# Nanobody variants against a DUF1255 family protein

The nanobody covers a patch of strands and adjoining loops on its target, a DUF1255 family protein from Bacteroidota. This surface combines basic residues near the N terminus with an accessible stretch of backbone, a methionine, and nearby acidic and aromatic side chains.

Target sequence: MFKLRRYHGDRVQSLTYEQNGEAASVGIMSPGEYEFGAMEKETTTVCSGEIAVKVGNETEWKTYKKGETFVVPSHTNFKMKVTGMSTYFCKYGE

Starting binder sequence: EVQLVESGGGLVQPGRSLTLSCAASGFTFSDSKSGWYRQAPGKQRELVAAIDDEDKFYIDSVRGRFTISRDNAKNSIYLQMNSLRPEDTALYYCARRPPRGSDGSARIYWGQGTQVTVSS

Numbering is sequential along each chain and follows no antibody convention. The binder's third complementarity-determining region (CDR3) lies across target Tyr7 and the segment from Glu35 to Met39. CDR1 meets target Met39 and Glu40, CDR2 faces target Lys3 and Arg5, and the framework rests against target Met39 and His75.

All structures and binding effects, however plausible, are computed rather than measured. Each design carries replacements in the binder and is compared with the parent sequence, the best one up to that point.

## 1. Ala106Gly + Arg107Gln + Ile108Tyr

In CDR3, Ala106 contacts target Tyr7, Phe36 and Gly37, Arg107 forms a salt bridge with target Glu35, and Ile108 lies against target Gly37, Ala38, Met39 and His75. Computed against the parent sequence, the design is negative for binding and is dropped. No reliable pose emerges. Added flexibility, lost charge and a bulky ring could each unsettle this segment.

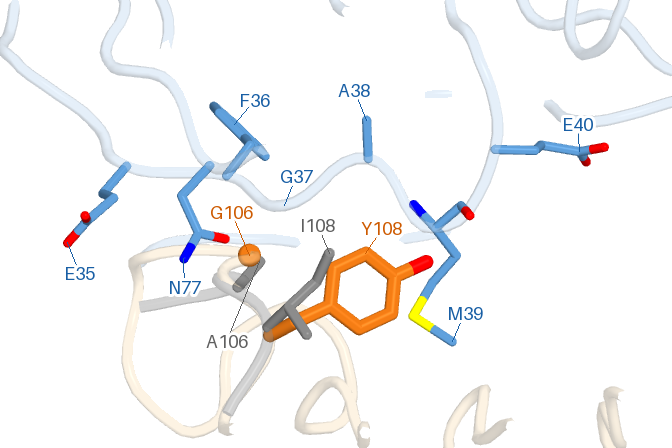
Ile108Tyr and Ala106Gly overlaid on the parent pose near target Phe36, Gly37 and Met39, with old side chains gray, new ones orange and target residues blue. These views use one predicted model apiece and draw its polar contacts as dashes; the description keeps to bonds found in a majority of the models.

## 2. Lys33Pro + Asp52Gln

Lys33 in CDR1 touches target Met39 and pairs with target Glu40, while Asp52 in CDR2 pairs with target Arg5. The variant is predicted to bind about as favorably as the parent sequence, which is retained. Both salt bridges disappear, as do some framework contacts, but binder Pro33 and Arg97 touch target Met39. These charge pairs appear dispensable, perhaps because water competes for them.

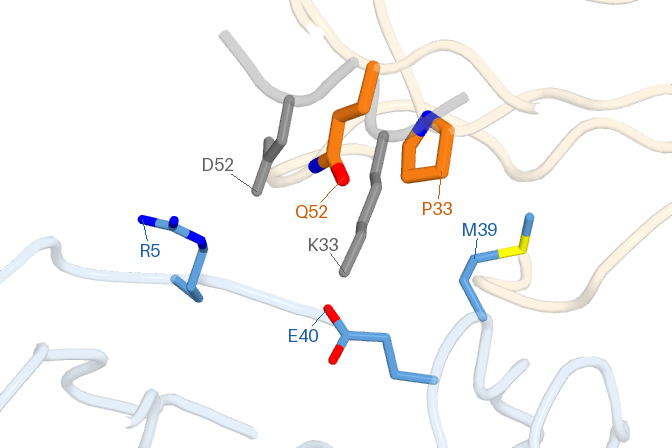
Lys33Pro and Asp52Gln with target Arg5, Met39 and Glu40.

## 3. Gly104Glu + Ile108His

Gly104 in CDR3 grazes target His8, and Ile108 sits against target Met39 and His75. In a word, the prediction is worse, and the parent sequence stands. The binding geometry is uncertain. A polar imidazole may substitute poorly for a branched hydrocarbon, although losing the glycine could also matter.

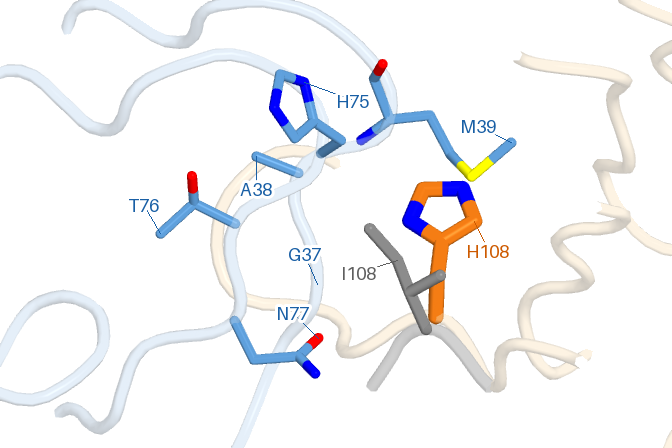
Ile108His superimposed on the parent pose beside target Gly37, Met39 and His75.

## 4. Gly35Met + Ile108Ser

Binder Gly35 in CDR1 lightly contacts target Met39, which Ile108 also covers. The computed effect on binding is negative relative to the parent sequence, so neither replacement is kept. The complex cannot be modelled with confidence. Serine would leave less nonpolar surface against the target, and methionine may crowd a site that held no side chain.

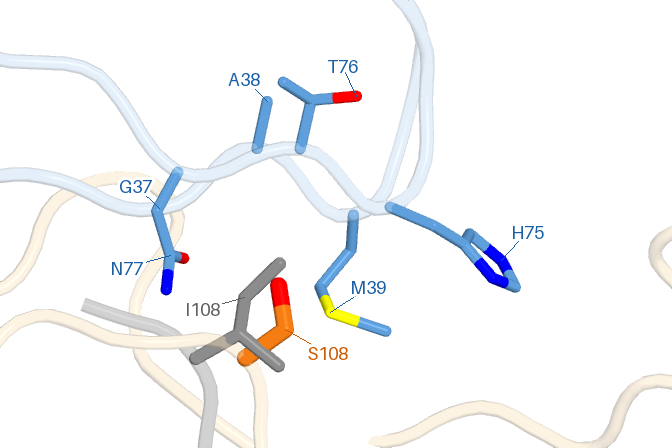
Ile108Ser with target Ala38, Met39 and His75.

## 5. Arg100Thr + Arg107Glu

Arg100 in CDR3 lies against target Tyr7 and the like-charged Arg5, while Arg107 contacts target Glu35 and Asn77. The variant is predicted to bind less favorably than the parent sequence and is set aside. It has no dependable pose. Any relief of repulsion at position 100 may be outweighed by lost packing or by placing an acid beside target Glu35.

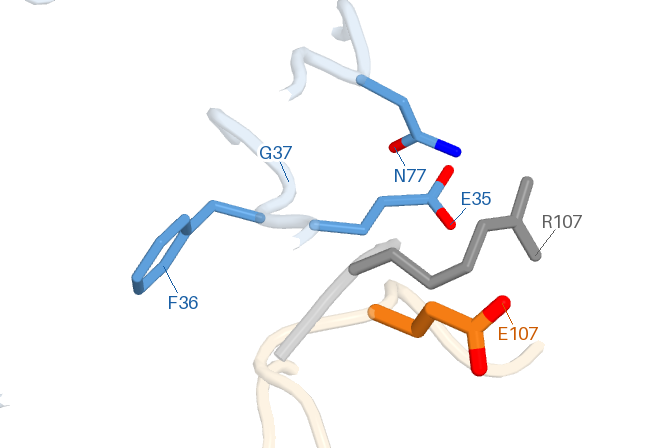
Arg107Glu with target Glu35 and Asn77.

## 6. Gly104Pro + Arg107Leu

Gly104 brushes target His8, and Arg107 pairs with target Glu35. The predicted verdict is worse, leaving the parent sequence in place. New contacts cannot be assigned reliably. Proline restricts the backbone far more than glycine, and leucine offers a carboxylate no polar partner, so either could be responsible.

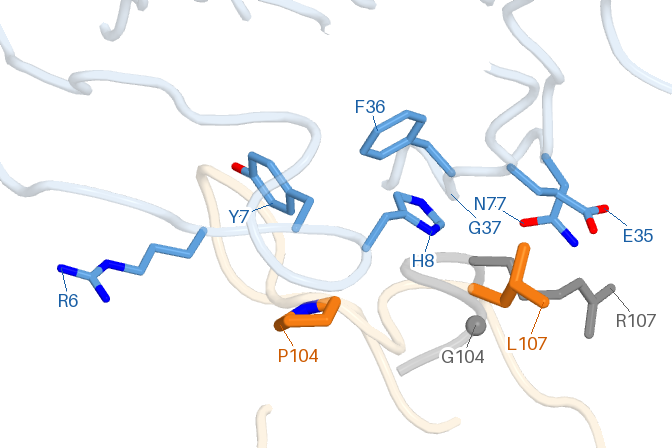
Arg107Leu and Gly104Pro with target Tyr7, His8, Glu35 and Asn77.

## 7. Gly35Asp + Gly101Ile + Arg107Asn

Binder Gly35 skims target Met39, Gly101 in CDR3 skims target Arg6 and Tyr7, and Arg107 meets target Glu35 and Asn77. Computed against the parent sequence, the combination is strongly negative for binding and is discarded. No convincing pose is found. Possible causes include a charge beside the target methionine, a crowded loop and asparagine's short reach.

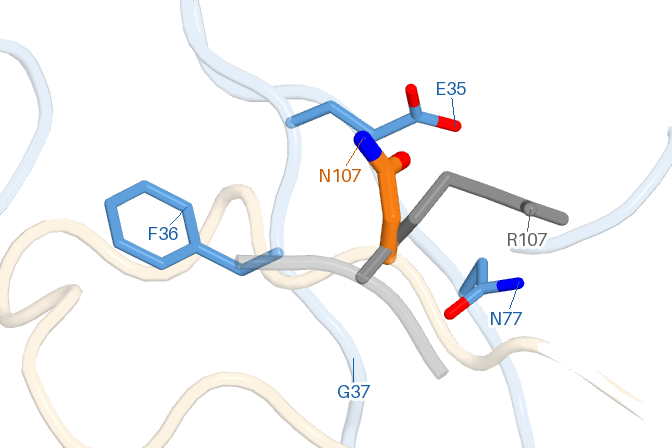
Arg107Asn placed on the parent pose near target Glu35 and Asn77.

## 8. Arg97Ser + Arg107Tyr

Arg97 in CDR3 hydrogen-bonds to the backbone of target Gly37, and Arg107 bridges to target Glu35. As modelled with the target, the variant is expected to bind less favorably than the parent sequence, which carries on. The variant's placement is unresolved. Serine is probably too short to keep the backbone bond, and the design also removes two positive charges near an acidic part of the target.

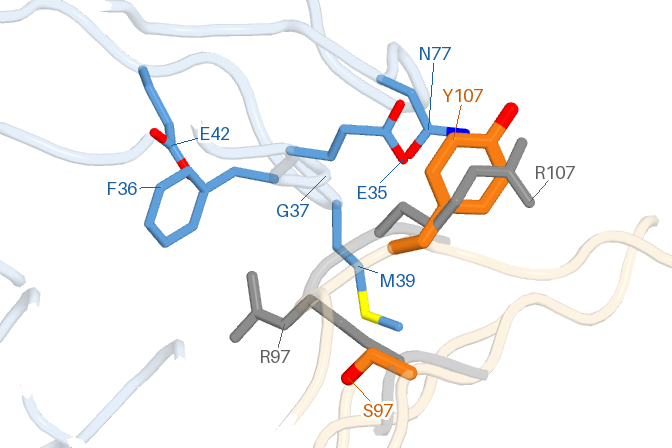
Arg107Tyr and Arg97Ser with target Glu35, Gly37, Met39 and Asn77.

## 9. Lys33Val + Ala106Glu

Lys33 contacts target Met39 and Glu40. Ala106 touches target Tyr7 and Phe36 and shares a backbone hydrogen bond with target Gly37. In a word, the prediction is neutral, and the parent sequence is kept.

Glu106 preserves those contacts, reaches target His8 and adds a backbone bond to target Glu35. Val33 only grazes target Met39, and binder Arg97 loses its bond to target Gly37. Gains and losses may cancel, and position 106 may tolerate the change because it bonds through its main chain.

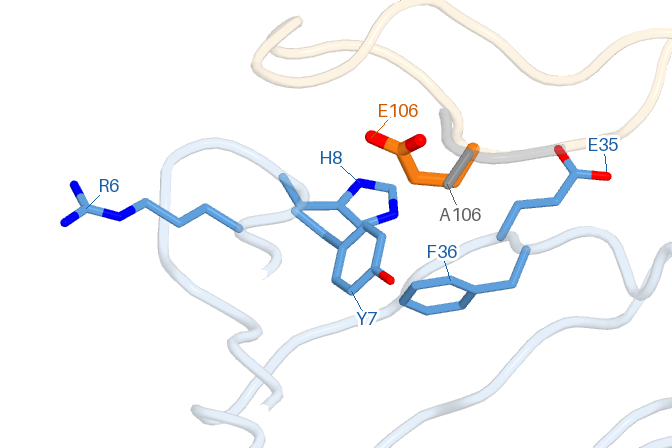
Ala106Glu with target Tyr7, His8, Glu35 and Phe36.

## 10. Asp31Asn + Arg97Trp + Pro98Asn

Asp31 in CDR1 and Pro98 in CDR3 have no persistent target contact, whereas Arg97 bonds to the backbone of target Gly37. The computed effect on binding is strongly positive, and this design becomes the parent sequence.

Binder Trp97 and Trp110 now rest on target Met39, Asn98 grazes target Arg5, and Ser102 gains a backbone bond with target His8. Asn31 still has no lasting partner. Binder Lys33 loses its contacts, and binder Tyr37 its bond to target Met39. A better seating of CDR3 may underlie the gain, but no single replacement can be credited.

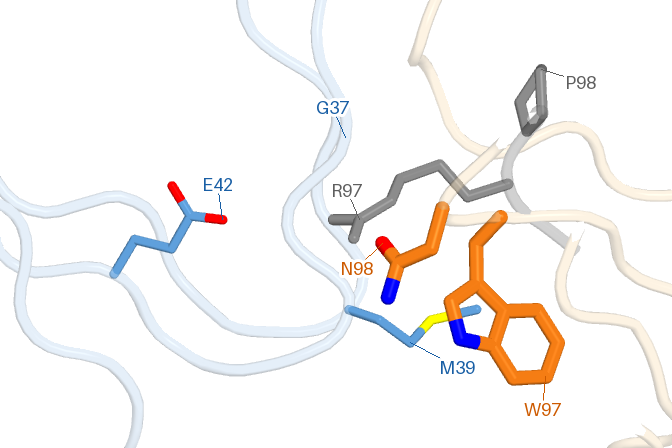
Arg97Trp and Pro98Asn with target Gly37, Met39 and Glu42.

## 11. Gly104His + Arg107Phe

Gly104 lightly touches target His8, while Arg107 contacts target Asn77 and forms a salt bridge with target Glu35. The variant is predicted to bind far less favorably than the parent sequence and is not retained.

Phe107 keeps the packing without the charge, and His104 brushes target Tyr7 and His8. Binder Ser105 gains a bond to the backbone of target Glu35, but Ser102 loses its backbone bonds to target His8 and Gly9, and Trp110 leaves target Met39. The missing charge, a displaced loop or both could explain the decline.

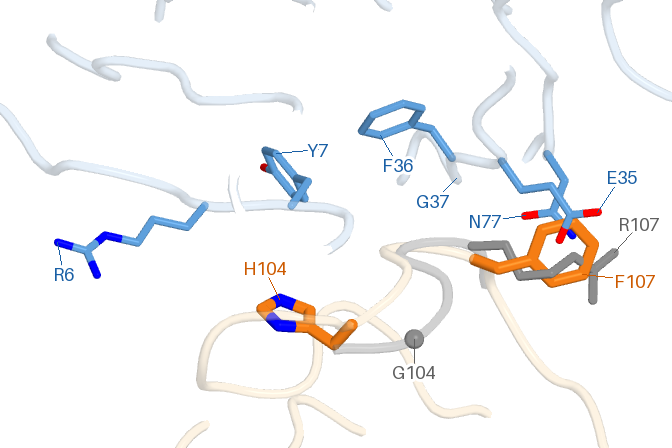
Arg107Phe and Gly104His with target Tyr7, Glu35 and Asn77.

## 12. Ser102Trp + Ile108Tyr

Ser102 in CDR3 touches target Arg6 and bonds to the backbone of target His8 and Gly9. Ile108 covers target Gly37 through Met39 and His75. The predicted verdict is much worse, so the parent sequence stays. No trustworthy pose results. Both closely fitted sites may lack room for a large aromatic ring.

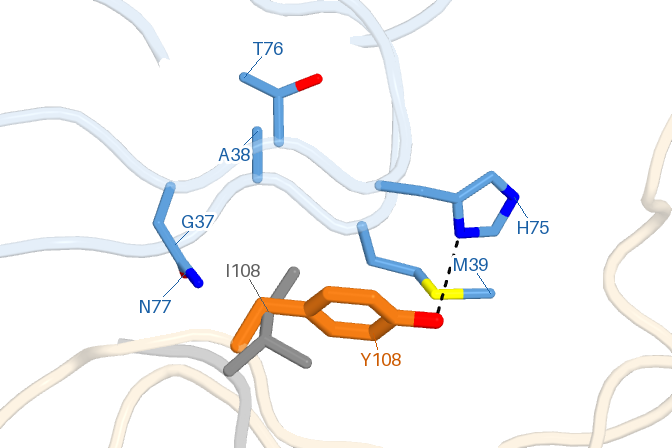
Ile108Tyr with target Gly37, Met39 and His75.

## 13. Ser102Asp + Arg107Ser

Ser102 pairs with the main chain of target His8 and Gly9, and Arg107 with the side chain of target Glu35. Computed against the parent sequence, the design is strongly negative for binding and is dropped. Its contacts are uncertain. Aspartate may be costly to strip of water, while serine lacks arginine's length and charge.

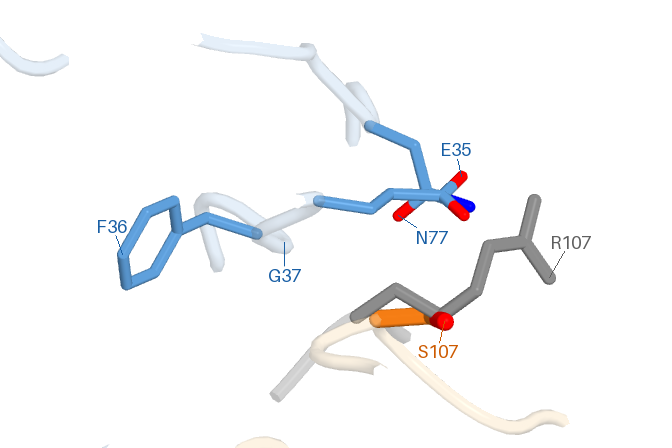
Arg107Ser with target Glu35 and Asn77.

## 14. Lys56Leu + Trp97Arg

Lys56 in CDR2 makes no lasting target contact, and Trp97 rests on target Met39. In the modelled complex, the variant is predicted to bind more favorably than the parent sequence, and it takes the parent's place.

Leu56 remains without a steady partner, and the restored Arg97 only grazes target Tyr7 and Gly37. Binder Lys33 again touches target Met39 and binder Tyr37 regains its bond there, while Trp110 withdraws from it. Framework Arg45 gains a hydrogen bond to target His75. Tryptophan is evidently not required at position 97, and removing it may let its neighbors settle, although Leu56 could also contribute indirectly.

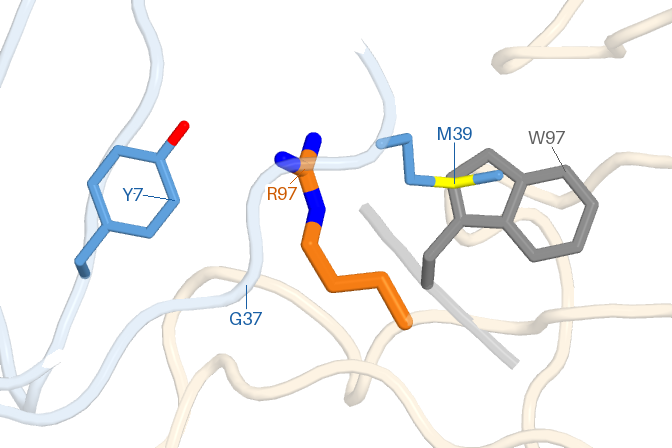
Trp97Arg with target Tyr7, Gly37 and Met39.

## 15. Lys33Pro + Arg107Trp

Lys33 contacts target Met39 and Glu40, while Arg107 now lies against target Glu35 without a salt bridge. In brief, the prediction is much worse, and the parent sequence holds. The pose is unresolved. Since Pro33 is tolerated in design 2, the bulky, uncharged Trp107 is the likelier cause, though the surrounding sequence differs.

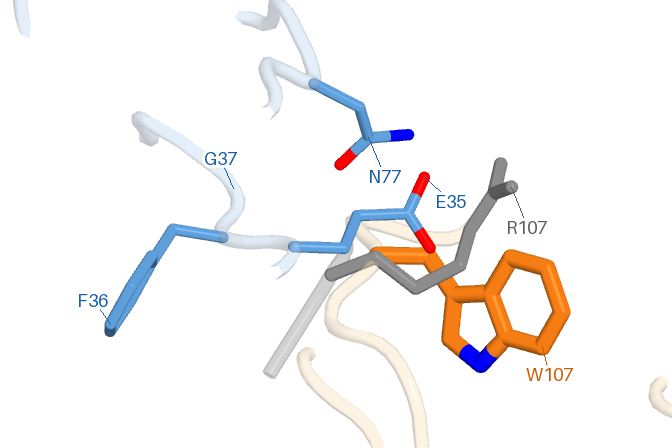
Arg107Trp overlaid on the parent pose beside target Glu35 and Asn77.

## 16. Lys33Pro + Arg100Tyr + Ile108Tyr

Lys33 meets target Met39 and Glu40, Arg100 meets target Arg5 and Tyr7, and Ile108 meets target Gly37, Met39 and His75. The computed effect on binding is strongly negative, so the parent sequence is unchanged. No reliable complex is obtained. Crowding by Tyr108 would agree with designs 1 and 12, but that replacement is not isolated in any of them.

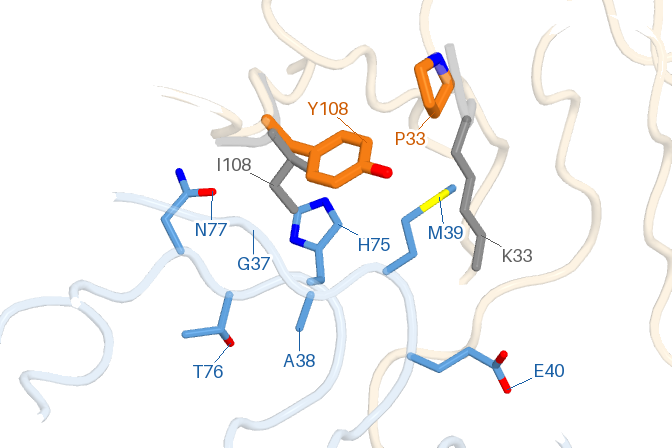
Ile108Tyr and Lys33Pro with target Met39, Glu40 and His75.

## 17. Arg97Lys + Asn98Pro

Arg97 brushes target Tyr7 and Gly37, and Asn98 has no stable target contact. The variant is predicted to bind more favorably than the parent sequence, and both replacements are kept.

Lys97 hydrogen-bonds to the backbone of target Gly37 and lies against target Met39. Binder Arg100 gains a hydrogen bond to target Tyr7, and Ile108 regains contact with target Ala38. Lysine may suit this site by combining a slim hydrocarbon stem with a terminal donor. The restored Pro98 has no steady contact but could stiffen the loop.

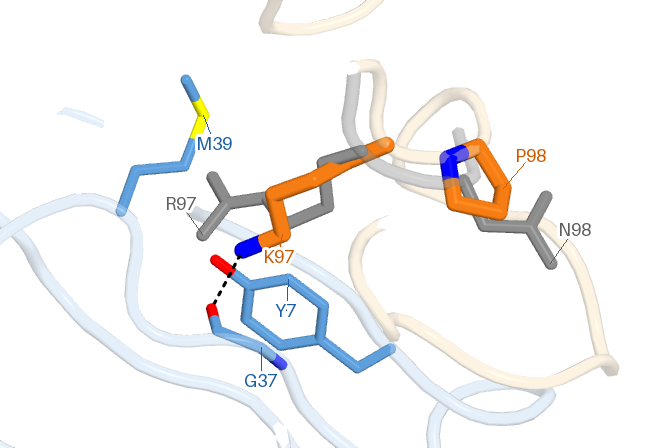
Arg97Lys and Asn98Pro with target Tyr7, Gly37 and Met39.

## The resulting binder

Design 17 is the best overall, with a confidently modelled interface and predicted binding far better than that of the start.

Final binder sequence: EVQLVESGGGLVQPGRSLTLSCAASGFTFSNSKSGWYRQAPGKQRELVAAIDDEDLFYIDSVRGRFTISRDNAKNSIYLQMNSLRPEDTALYYCARKPPRGSDGSARIYWGQGTQVTVSS

Its net replacements are Asp31Asn + Lys56Leu + Arg97Lys. Only Lys97 steadily touches the target, so the contacts do not explain any contribution from the other two.

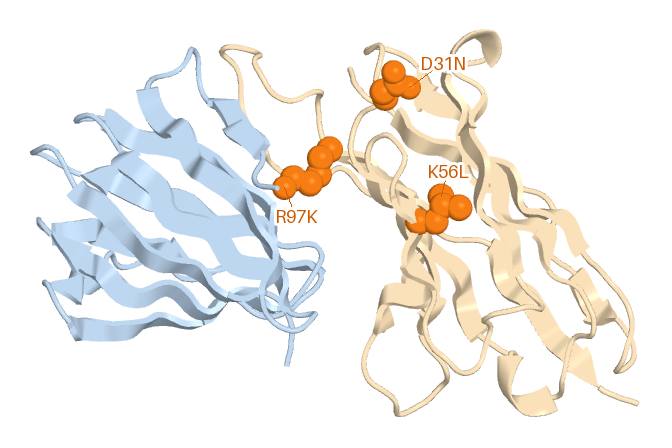
The whole final complex, with the target pale blue, the binder pale orange and side chains that differ from the start as orange spheres.

## What the target wants from a binder

The predictions favor a CDR3 that pairs its backbone with the target's. Binder Gly101 and Ser102 bond to target Arg6, His8 and Gly9, and binder Ala106 to target Glu35 and Gly37. Small residues appear preferable at binder positions 101, 102 and 104, as at 35 in CDR1, whereas 106 can accommodate glutamate.

Among binder side chains, the models favor a branched, nonpolar Ile108 against target Met39 and His75, a long, basic Arg107 beside target Glu35, and a slender donor such as Lys97 near target Gly37. Binder Arg100 on target Tyr7, and framework Tyr37, Arg45 and Trp110 around target His75, support this core. Acidic CDR2 residues face target Lys3 and Arg5, although the particular salt bridges of binder Asp52 and Lys33 seem expendable.

Every design that replaces Arg107 or Ile108 is predicted to bind worse, albeit always alongside other replacements. The predictions therefore favor keeping both, avoiding neutral or acidic residues at 107 and aromatic or small polar ones at 108.